The target was an IclR family transcriptional regulator from Actinomycetes, possibly a single domain of it.

Target sequence: MKDEARSEKGSNLIGVERTARILSAVADAENGNLTEIARRTSLNEATVLRYLNSLAALGYVERFNTAQYRLGWEIFRLGQRAFSGQVPADAVLPTMERLMLEFNETVNFAANKERSVVILEVVEGRRAVTKLSNVGQSDPWHASALGKALMATMPDSVWRDIVASSGLPELTPHTITTMKKMAAEITEVRQRGFAVDREEAAEELTCVAAAVPVTGGGPSRYALSISFLTHRLTPERLEHAGAQVIAGAAEIAKKLP

Starting nanobody, numbered sequentially along the chain: QVQLVETGGGLVQAGGSLRLSCAASGRSISDFIIAWFRQAPGTEREFVALIWRKGSTKYADSVKGRFVISRDNDKNMAYLQMNSLKSEDTAIYYCGAKGNRIYYNPDEADRYDYWGQGTQVTVSS

Predicted structure:
């Protein structure tokens, strides 16, 4: 009781922290290989194997070959419950499908959830090569159009605090990596009404996004984006996409509770 | 799906130079961000240099101005020219290749999909 609660802020049991890291590594490992999972977690293989065996017994991972693992059905079940009731699909999917059909590019709907930009819905373009987006994926605040669109609706102190916390890692040669340039970018997003990620999160991808307006004003919870391969995008198409993503965000705003 | 082989390591005096080569086969190097990492005993792989697909480069502060990364897509090769070598540059040097997976910091080793076997560089005083 004399222990400082602040010095134990966010304290997790080592076993819980390791379990979370191992589950993430299983999700990310290309072949589910034990050696790769151990490398990703910086744990020795014996330790990782003990966790994987326990997780497999509980249904959280599935051993499908010797020393190869994938996420188990319990993860699917929990994910379904965690996702349930976030945003009604009928409020967003019609607008997203209309935009996808018009542009034939991937459309994303995201939320500011616990200070992360989390993808909630994806409507993929029908082209052979397109952006890979997954529900539950977290986008970078400073380098994604979705992140910039959300930050543009916030007071300056709020988005500056988000960026101070999340950082400005150089993801591509085009990523904004200084606070001065980020502030200029946010000003431009506010003036333009939509955000643009010009190969800032990944080479060859250019995205546009607009925040979903909030009744009475204030920071947005949600944003809508269209993701293009840069070579398929002209300045005229970019401006049209910006106008359409603004309109789509406004449509969604009218349908949200 | 792409195999990487490093060559050019060896023993060199402090202040000397070495040129490391990374030969790729199976797929074109033009599909990848190429990086050099190094690992001394008892440490994690440390970022050294990377070159993006269109030729832009980034260097760790500890090697900036001394090392030069380059690529030759026609020969399916990447290189690390190491000048003014110091004893603390002693390590196994690895060539890594990263596809166009978005939202990952390219100077983090766990974001690279393919690796060579490594080549030892030893800098004697």
């Amino acid at each position: 009781m004399k222990d400082e609660a602040r010095s134990e802020k966010g304290s997790n049991l080592i076993g819980v922290e390791r379990t979370a890291r191992i589950l993430s590594a299983v999700a990310d490992a290309e072949n589910g290989n034990l050696t790769e999972i151990a490398r990703r977690t910086s744990l020795n293989e014996a330790t990782v194997l003990r966790y994987l065996n326990s997780l497999a017994a509980l249904g959280y991972v599935e051993r499908f070959n010797t020393a190869q693992y994938r996420l188990g059905w319990e993860i699917f079940r929990l994910g379904q419950r965690a996702f349930s009731g976030q945003v009604p699909a009928d409020a967003v999917l019609p607008t997203m499908e209309r935009l996808m059909l018009e542009f034939n590019e991937t459309v994303n709907f995201a939320a500011n959830k616990e200070r992360s930009v989390v993808i909630l819905e994806v409507v993929e373009g029908r082209r052979a090569v397109t952006k890979l987006s997954n529900v539950g994926q977290s986008d970078p605040w400073h380098a994604s159009a979705l992140g910039k669109a959300l930050m543009a609706t916030m007071p300056d102190s709020v988005w500056r605090d988000i960026v101070a916390s999340s950082g400005l890692p150089e993801l591509t040669p085009h990523t904004i990596t200084t606070m001065k340039k980020m502030a200029a970018e946010i000003t431009e997003v506010r003036q333009r009404g939509f955000a643009v990620d010009r190969e800032e999160a990944a080479e060859e991808l250019t995205c546009v996004a607009a925040a979903v307006p909030v009744t009475g004003g204030g920071p947005s919870r949600y944003a809508l984006s269209i993701s293009f391969l840069t070579h398929r995008l002209t300045p005229e198409r970019l401006e049209h996409a910006g106008a359409q993503v603004i309109a789509g965000a406004a449509e969604i705003a009218k349908k949200l509770p | 799906q792409v195999q990487l082989v490093e060559t050019g390591g060896g023993l060199v005096q402090a202040g000397g130079s070495l040129r490391l080569s990374c030969a790729a086969s199976g797929r074109s190097i033009s599909d990848f961000i190429i990086a050099w990492f190094r690992q001394a005993p008892g440490t994690e792989r440390e970022f050294v240099a990377l070159i993006w697909r269109k030729g832009s480069t980034k260097y760790a502060d500890s090697v900036k101005g001394r090392f030069v990364i380059s690529r030759d897509n026609d020969k399916n090769m990447a290189y690390l020219q190491m000048n003014s070598l110091k004893s603390e540059d002693t390590a196994i040097y690895y060539c890594g290749a990263k596809g166009n997976r978005i939202y990952y910091n390219p100077d983090e080793a766990d974001r690279y999909d393919y690796w060579g076997q490594g080549t030892q560089v030893t800098v004697s005083s």

All structures and binding outcomes described here were predicted by a model, not measured.

## Trial 1: D110N

The binder's D110, in CDR3, only grazed R40 on a target helix. Replacing it with its neutral counterpart, asparagine, left the ranking about the same. N110 lay more closely against R40, but the binder's N100 lost its hydrogen bond to the backbone of target E203, and its Y103 stopped packing against target K131. These changes may have offset one another. The starting sequence remained the working design.

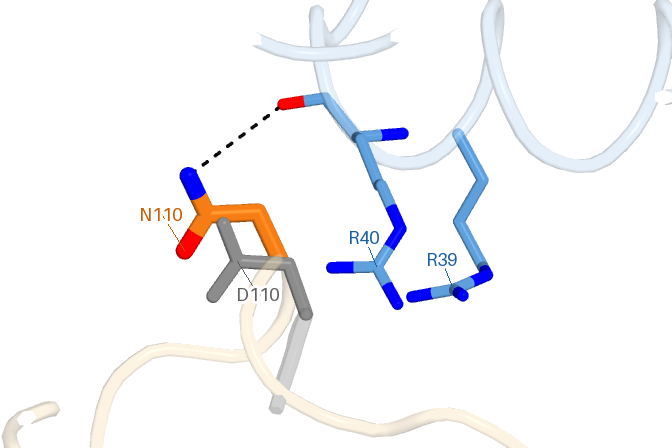
D110N near target R39 and R40, with the old side chain in gray, the new one in orange and the target's residues in blue. These views use one predicted model apiece and draw its polar contacts as dashes; the text follows the consensus of the predictions, so the two can differ.

## Trial 2: N105R

N105, also in CDR3, rested against P169 in a target loop. With arginine there, the predicted effect was neutral. R105 kept the same partner, while elsewhere the binder's D110 settled against target R40 and its R111 formed a salt bridge with target D28. The new charge at 105 found no acidic partner of its own, which may explain the lack of gain. The substitution was not kept.

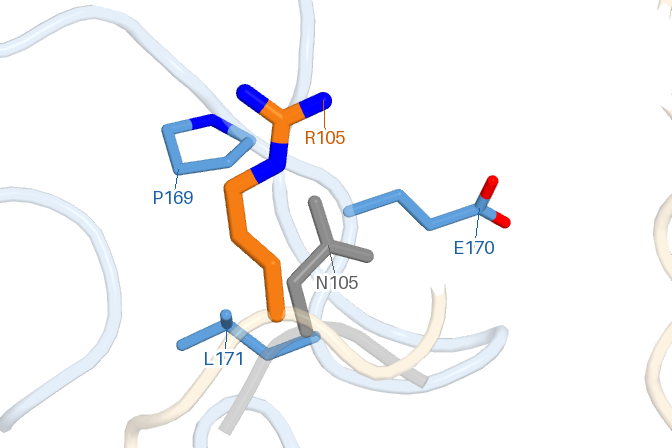
N105R beside target P169, E170 and L171.

## Trial 3: Y103I and N105M

Two polar CDR3 residues were exchanged for hydrophobic ones. Y103 had hydrogen-bonded to target K131 and packed against K131, D139, P140 and A201, while N105 had touched P169. The variant ranked far worse and was discarded. The model could not place it on the target with confidence, so there were no new contacts to interpret. Y103 had more to lose, but this trial alone could not separate the substitutions.

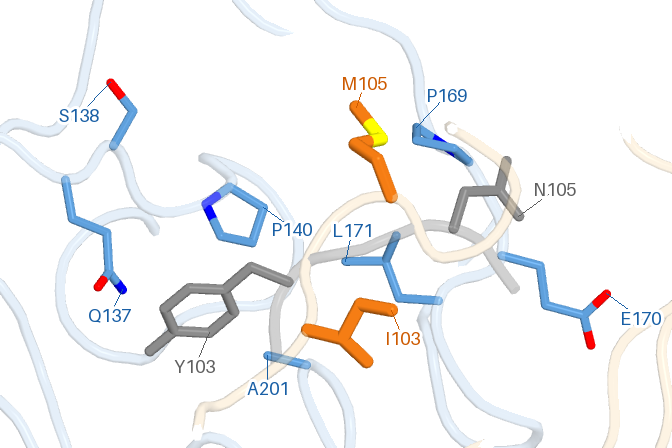
Y103I and N105M, with target residues including P140, P169 and A201.

## Trial 4: Y103I

Here isoleucine alone replaced the tyrosine that lay against target K131, D139, P140 and A201. By the model, this design was much less likely to bind, and again no reliable pose emerged. Y103I was therefore enough to account for trial 3, leaving the effect of N105M unknown. A short, branched side chain probably could not cover the surface reached by the flat ring, and it had no hydroxyl to offer K131.

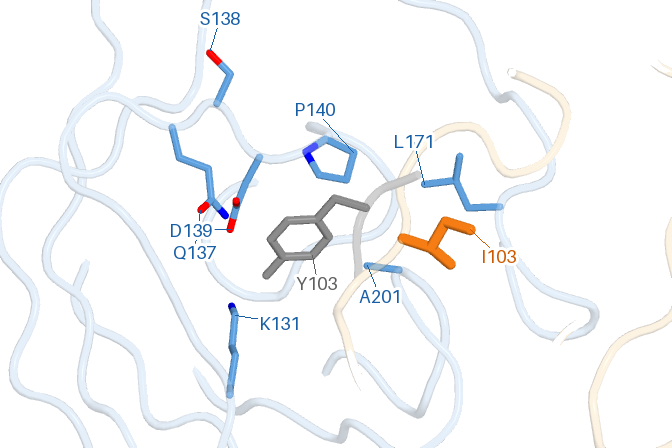
Y103I among target residues including K131, D139, P140 and A201.

## Trial 5: P106Y

The binder's P106, in CDR3, sat against L171 in a target loop and was changed to tyrosine. The predicted effect was strongly negative, with no dependable placement of the nanobody. Proline is compact and restricts the backbone, so the substitution may have both loosened CDR3 and added more bulk than the site could accept. Proline stayed.

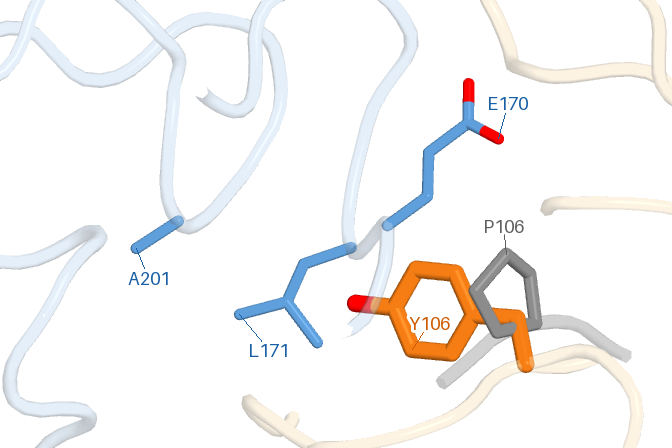
P106Y near target E170, L171 and A201.

## Trial 6: N105Y

Tyrosine was next placed at binder position 105, where asparagine touched target P169. The result was far inferior by the score, and the model settled on no convincing complex. Aromatic rings often stack well on proline, but that did not help here. Since arginine had been tolerated, size alone was an unlikely cause. A broad, rigid ring may have been harder to accommodate than a flexible chain.

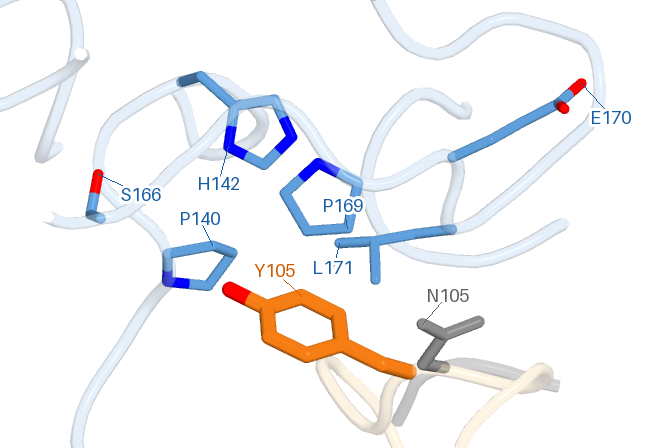
N105Y with target residues including P140, H142, P169 and L171.

## Trial 7: R53K and N105R

R53, in the binder's CDR2, formed a salt bridge with target E204, and N105 touched target P169. They became lysine and arginine, respectively. The pair ranked better, and the variant became the working design.

K53 gave up the salt bridge, instead lying against target E203 and hydrogen-bonding to it through its own backbone. R105 stayed on P169. The binder's R111 again paired with target D28, while its N100 lost the bond to the E203 backbone. As N105R alone had been neutral, the gain plausibly came from R53K or from the combination. The slimmer lysine may have let CDR2 sit closer to E203.

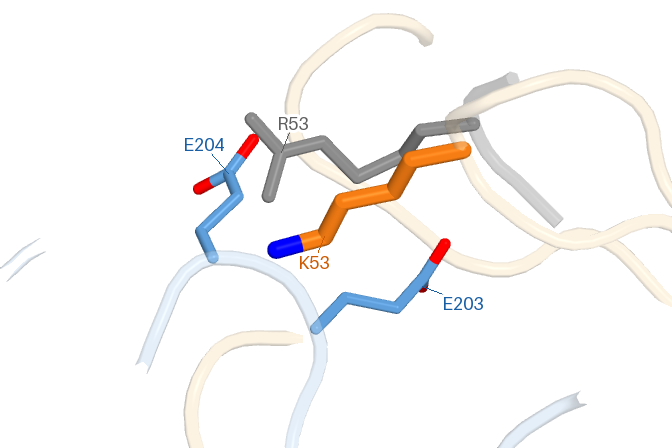
R53K beside target E203 and E204.

## Trial 8: Y103R

In the new working design, the binder's Y103 hydrogen-bonded to target K131 and D139 and packed against Q137, D139, P140 and A201. When arginine took its place, the modelled interface deteriorated sharply. R103 touched only S138 and made no salt bridge with D139. The binder's I102 gained contact with target A201, but its R101 came close to the like-charged target R40. Length and hydrogen-bonding ability apparently could not stand in for the ring, and tyrosine was retained.

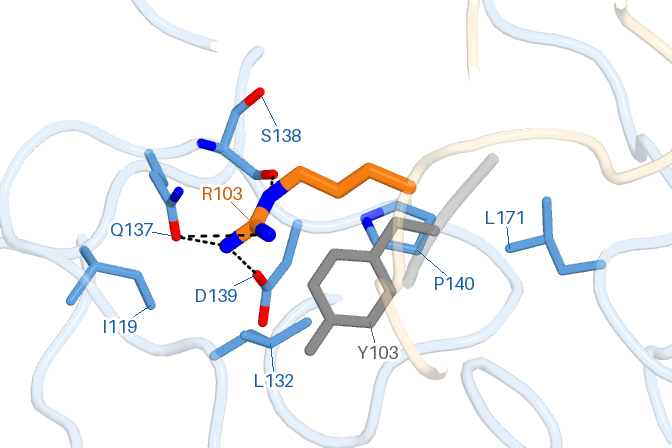
Y103R with target residues including Q137, S138, D139 and P140.

## Trial 9: I102R

The neighbouring CDR3 residue, I102, made a nonpolar contact with target A202. Changing it to arginine had a positive predicted effect, and the substitution joined R53K and N105R in the working design. R102 formed a salt bridge with D28 on a target helix, while the binder's R111 lost its own bridge to that residue. The acid had thus changed partners, which suggested that position 102 offered a better approach to it.

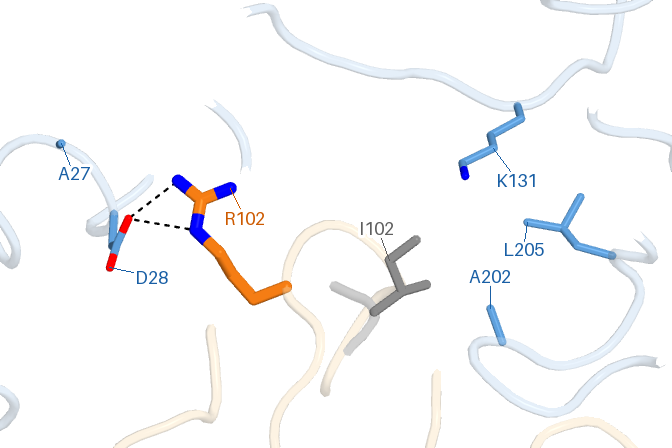
I102R with target residues including D28, K131 and A202.

## Trial 10: W52M

W52, in the binder's CDR2, lay across target E170, L171, T172, P173 and E203 and hydrogen-bonded to the L171 backbone. Methionine at this position made the nanobody far less likely to bind, according to the model, which found no trustworthy pose. Although hydrophobic, methionine has neither the broad face of an indole nor its NH donor. Either could have mattered against these loops, and the substitution was dropped.

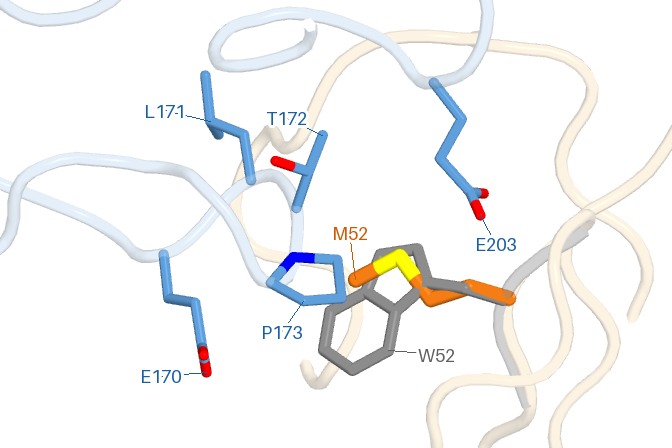
W52M laid onto the earlier design's pose, with target E170, L171, T172, P173 and E203.

## Trial 11: Y112F

The binder's Y112, in CDR3, made only glancing contact with target E36 and R40. Removing its hydroxyl gave a design that ranked worse and was set aside. F112 still brushed R40 but no longer reached E36, and the binder's Y103 lost its hydrogen bond to target K131. Such marginal contacts did not readily explain the decline. The hydroxyl may have helped to hold CDR3 in shape.

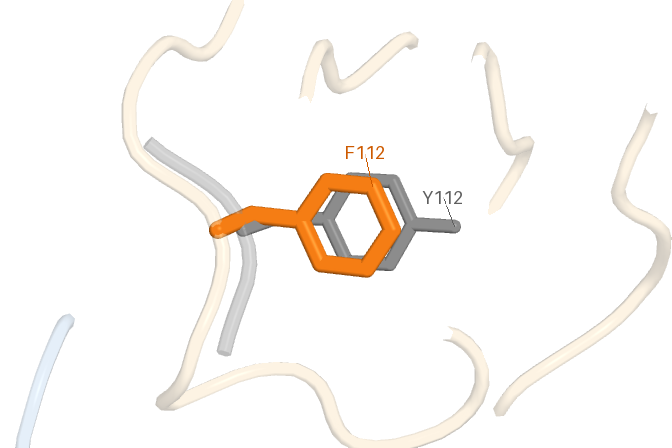
Y112F, with no target residue close enough to be drawn.

## Trial 12: Y103L

Leucine was tried in place of the binder's Y103, which at this stage hydrogen-bonded to target K131 and packed against D139, P140 and A201. The variant proved far inferior by the score and could not be positioned reliably. Together with the isoleucine and arginine results, this suggested that the site needed the ring's shape, perhaps with its hydroxyl. Phenylalanine, which would have distinguished the two, was not tested.

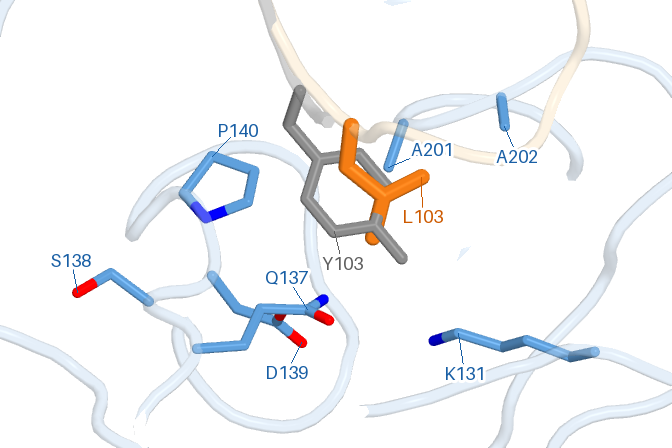
Y103L among target residues including K131, D139, P140 and A201.

## Trial 13: D110N

The substitution from trial 1 returned, now on a binder carrying R53K, I102R and N105R, in which D110 lightly touched target R39 and R40. The modelled interface improved, and D110N entered the working design.

N110 packed against R40 and hydrogen-bonded to its backbone. The binder's R101 also gained a salt bridge with target E30, and its Y114 came to rest against the same residue. Unlike aspartate, asparagine can donate a hydrogen bond to a backbone carbonyl, which may have secured this end of CDR3. Given the earlier neutral result, the benefit seemed to depend on the intervening substitutions.

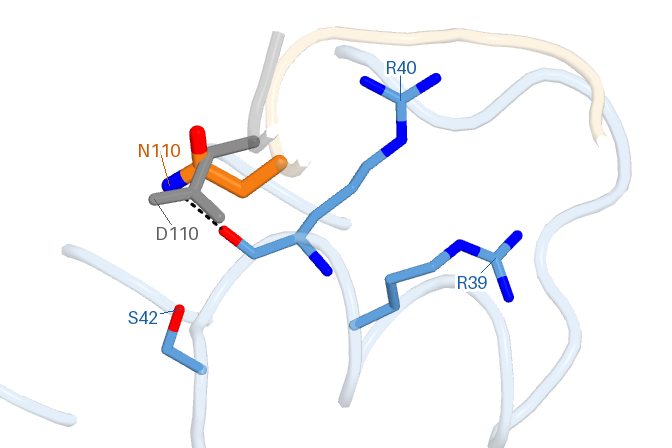
D110N beside target R39, R40 and S42.

## Trial 14: P106Y

By now the binder's P106 only skimmed target E170 and L171, and tyrosine was tried there again. It ranked far worse, so proline was kept. This time a pose was available, in which Y106 made faint contact with E170 alone. So small a change in contacts hardly accounted for the loss, which fitted the idea that proline mainly supported the conformation of CDR3.

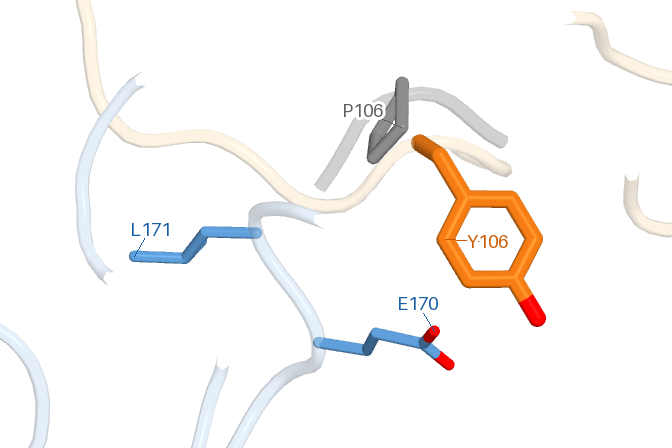
P106Y next to target E170 and L171.

## Trial 15: I33A

I33, in the binder's CDR1, had just a slight contact with target E203. Shortening it to alanine had a large negative predicted effect, and the variant was rejected.

A33 made no lasting target contact, and the nanobody shifted. Binder framework residues E44 and R45 met target S42 and R39, respectively, and N100 regained its bond to the target's E203 backbone. However, the binder's K54 lost its backbone hydrogen bond to E203, R101 its salt bridge with E30, and N110 its packing against R40. Isoleucine had probably braced the binding loops from within.

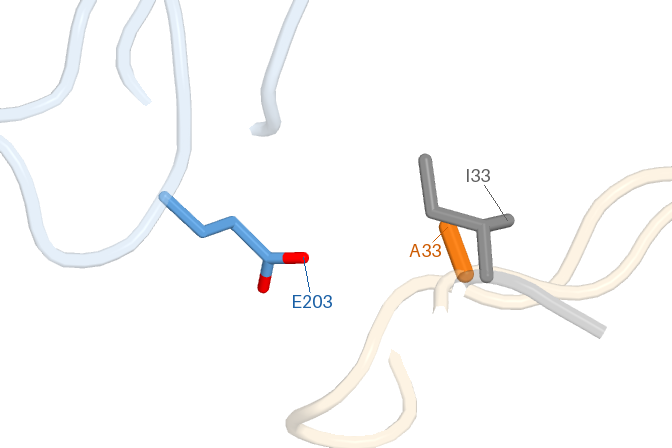
I33A near target E203.

## Trial 16: K98G and P106Y

The binder's K98, at the base of CDR3, had no persistent target contact, while P106 lay at the edge of target E170 and L171. With glycine and tyrosine in their places, the design was much less likely to bind by the model, and neither was adopted.

G98 likewise stayed clear of the target, and Y106 packed against E170. The binder's R102 gained a salt bridge with target D139, and its Y103 reached Q137 and the S138 backbone. Meanwhile, the binder lost the hydrogen bonds from W52 to target L171 and from K54 to E203, along with the R101 salt bridge to E30. P106Y alone had already caused a large drop, so glycine offered no rescue, and its own effect remained unknown.

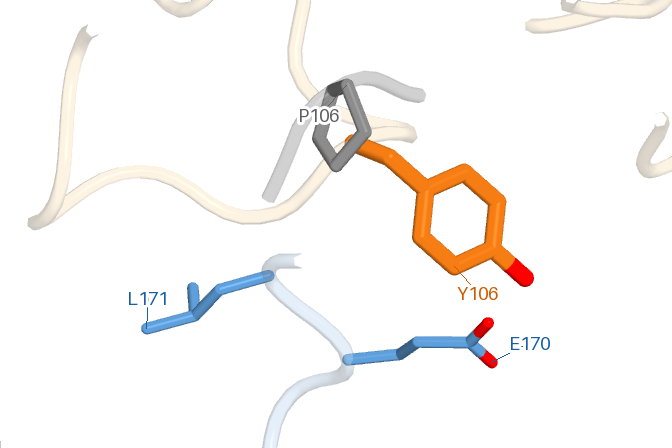
P106Y with target E170 and L171.

## What the predictions favored

The best design was the one from trial 13, carrying R53K, I102R, N105R and D110N. It ranked far better than the start, although the predicted interface was only moderately confident.

Final sequence: QVQLVETGGGLVQAGGSLRLSCAASGRSISDFIIAWFRQAPGTEREFVALIWKKGSTKYADSVKGRFVISRDNDKNMAYLQMNSLKSEDTAIYYCGAKGNRRYYRPDEANRYDYWGQGTQVTVSS

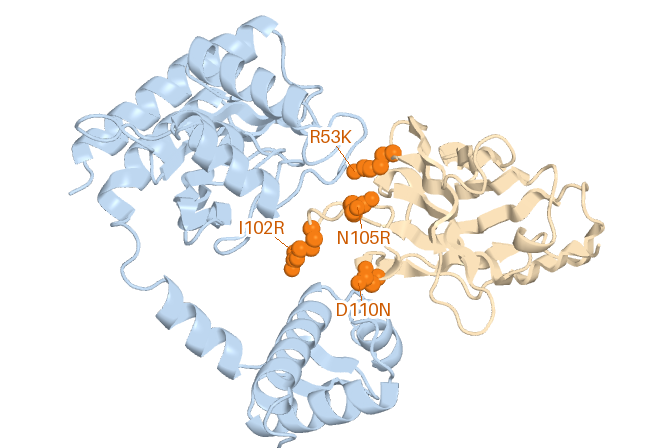
The whole final complex, with the target in pale blue, the binder in pale orange and the side chains that differ from the start as orange spheres.

The predictions favored aromatic side chains at the heart of the interface: binder W52 across the target loop from E170 to P173, and Y103 against D139, P140 and A201. Around them, basic binder residues met target acids, with K53 against E203 and salt bridges from K54 to E199, K58 to E170, R101 to E30 and R102 to D28. Of these positions, only 53 and 102 were varied. Near target R40, the model preferred a neutral hydrogen-bond donor at binder position 110, though only after other substitutions were in place.

The changes to avoid were non-aromatic replacements at binder positions 52 and 103, and tyrosine at 105, where asparagine or arginine suited target P169. The predictions also favored keeping I33, P106 and Y112, which touched the target only lightly but appeared to hold the binding loops in a shape that fitted it.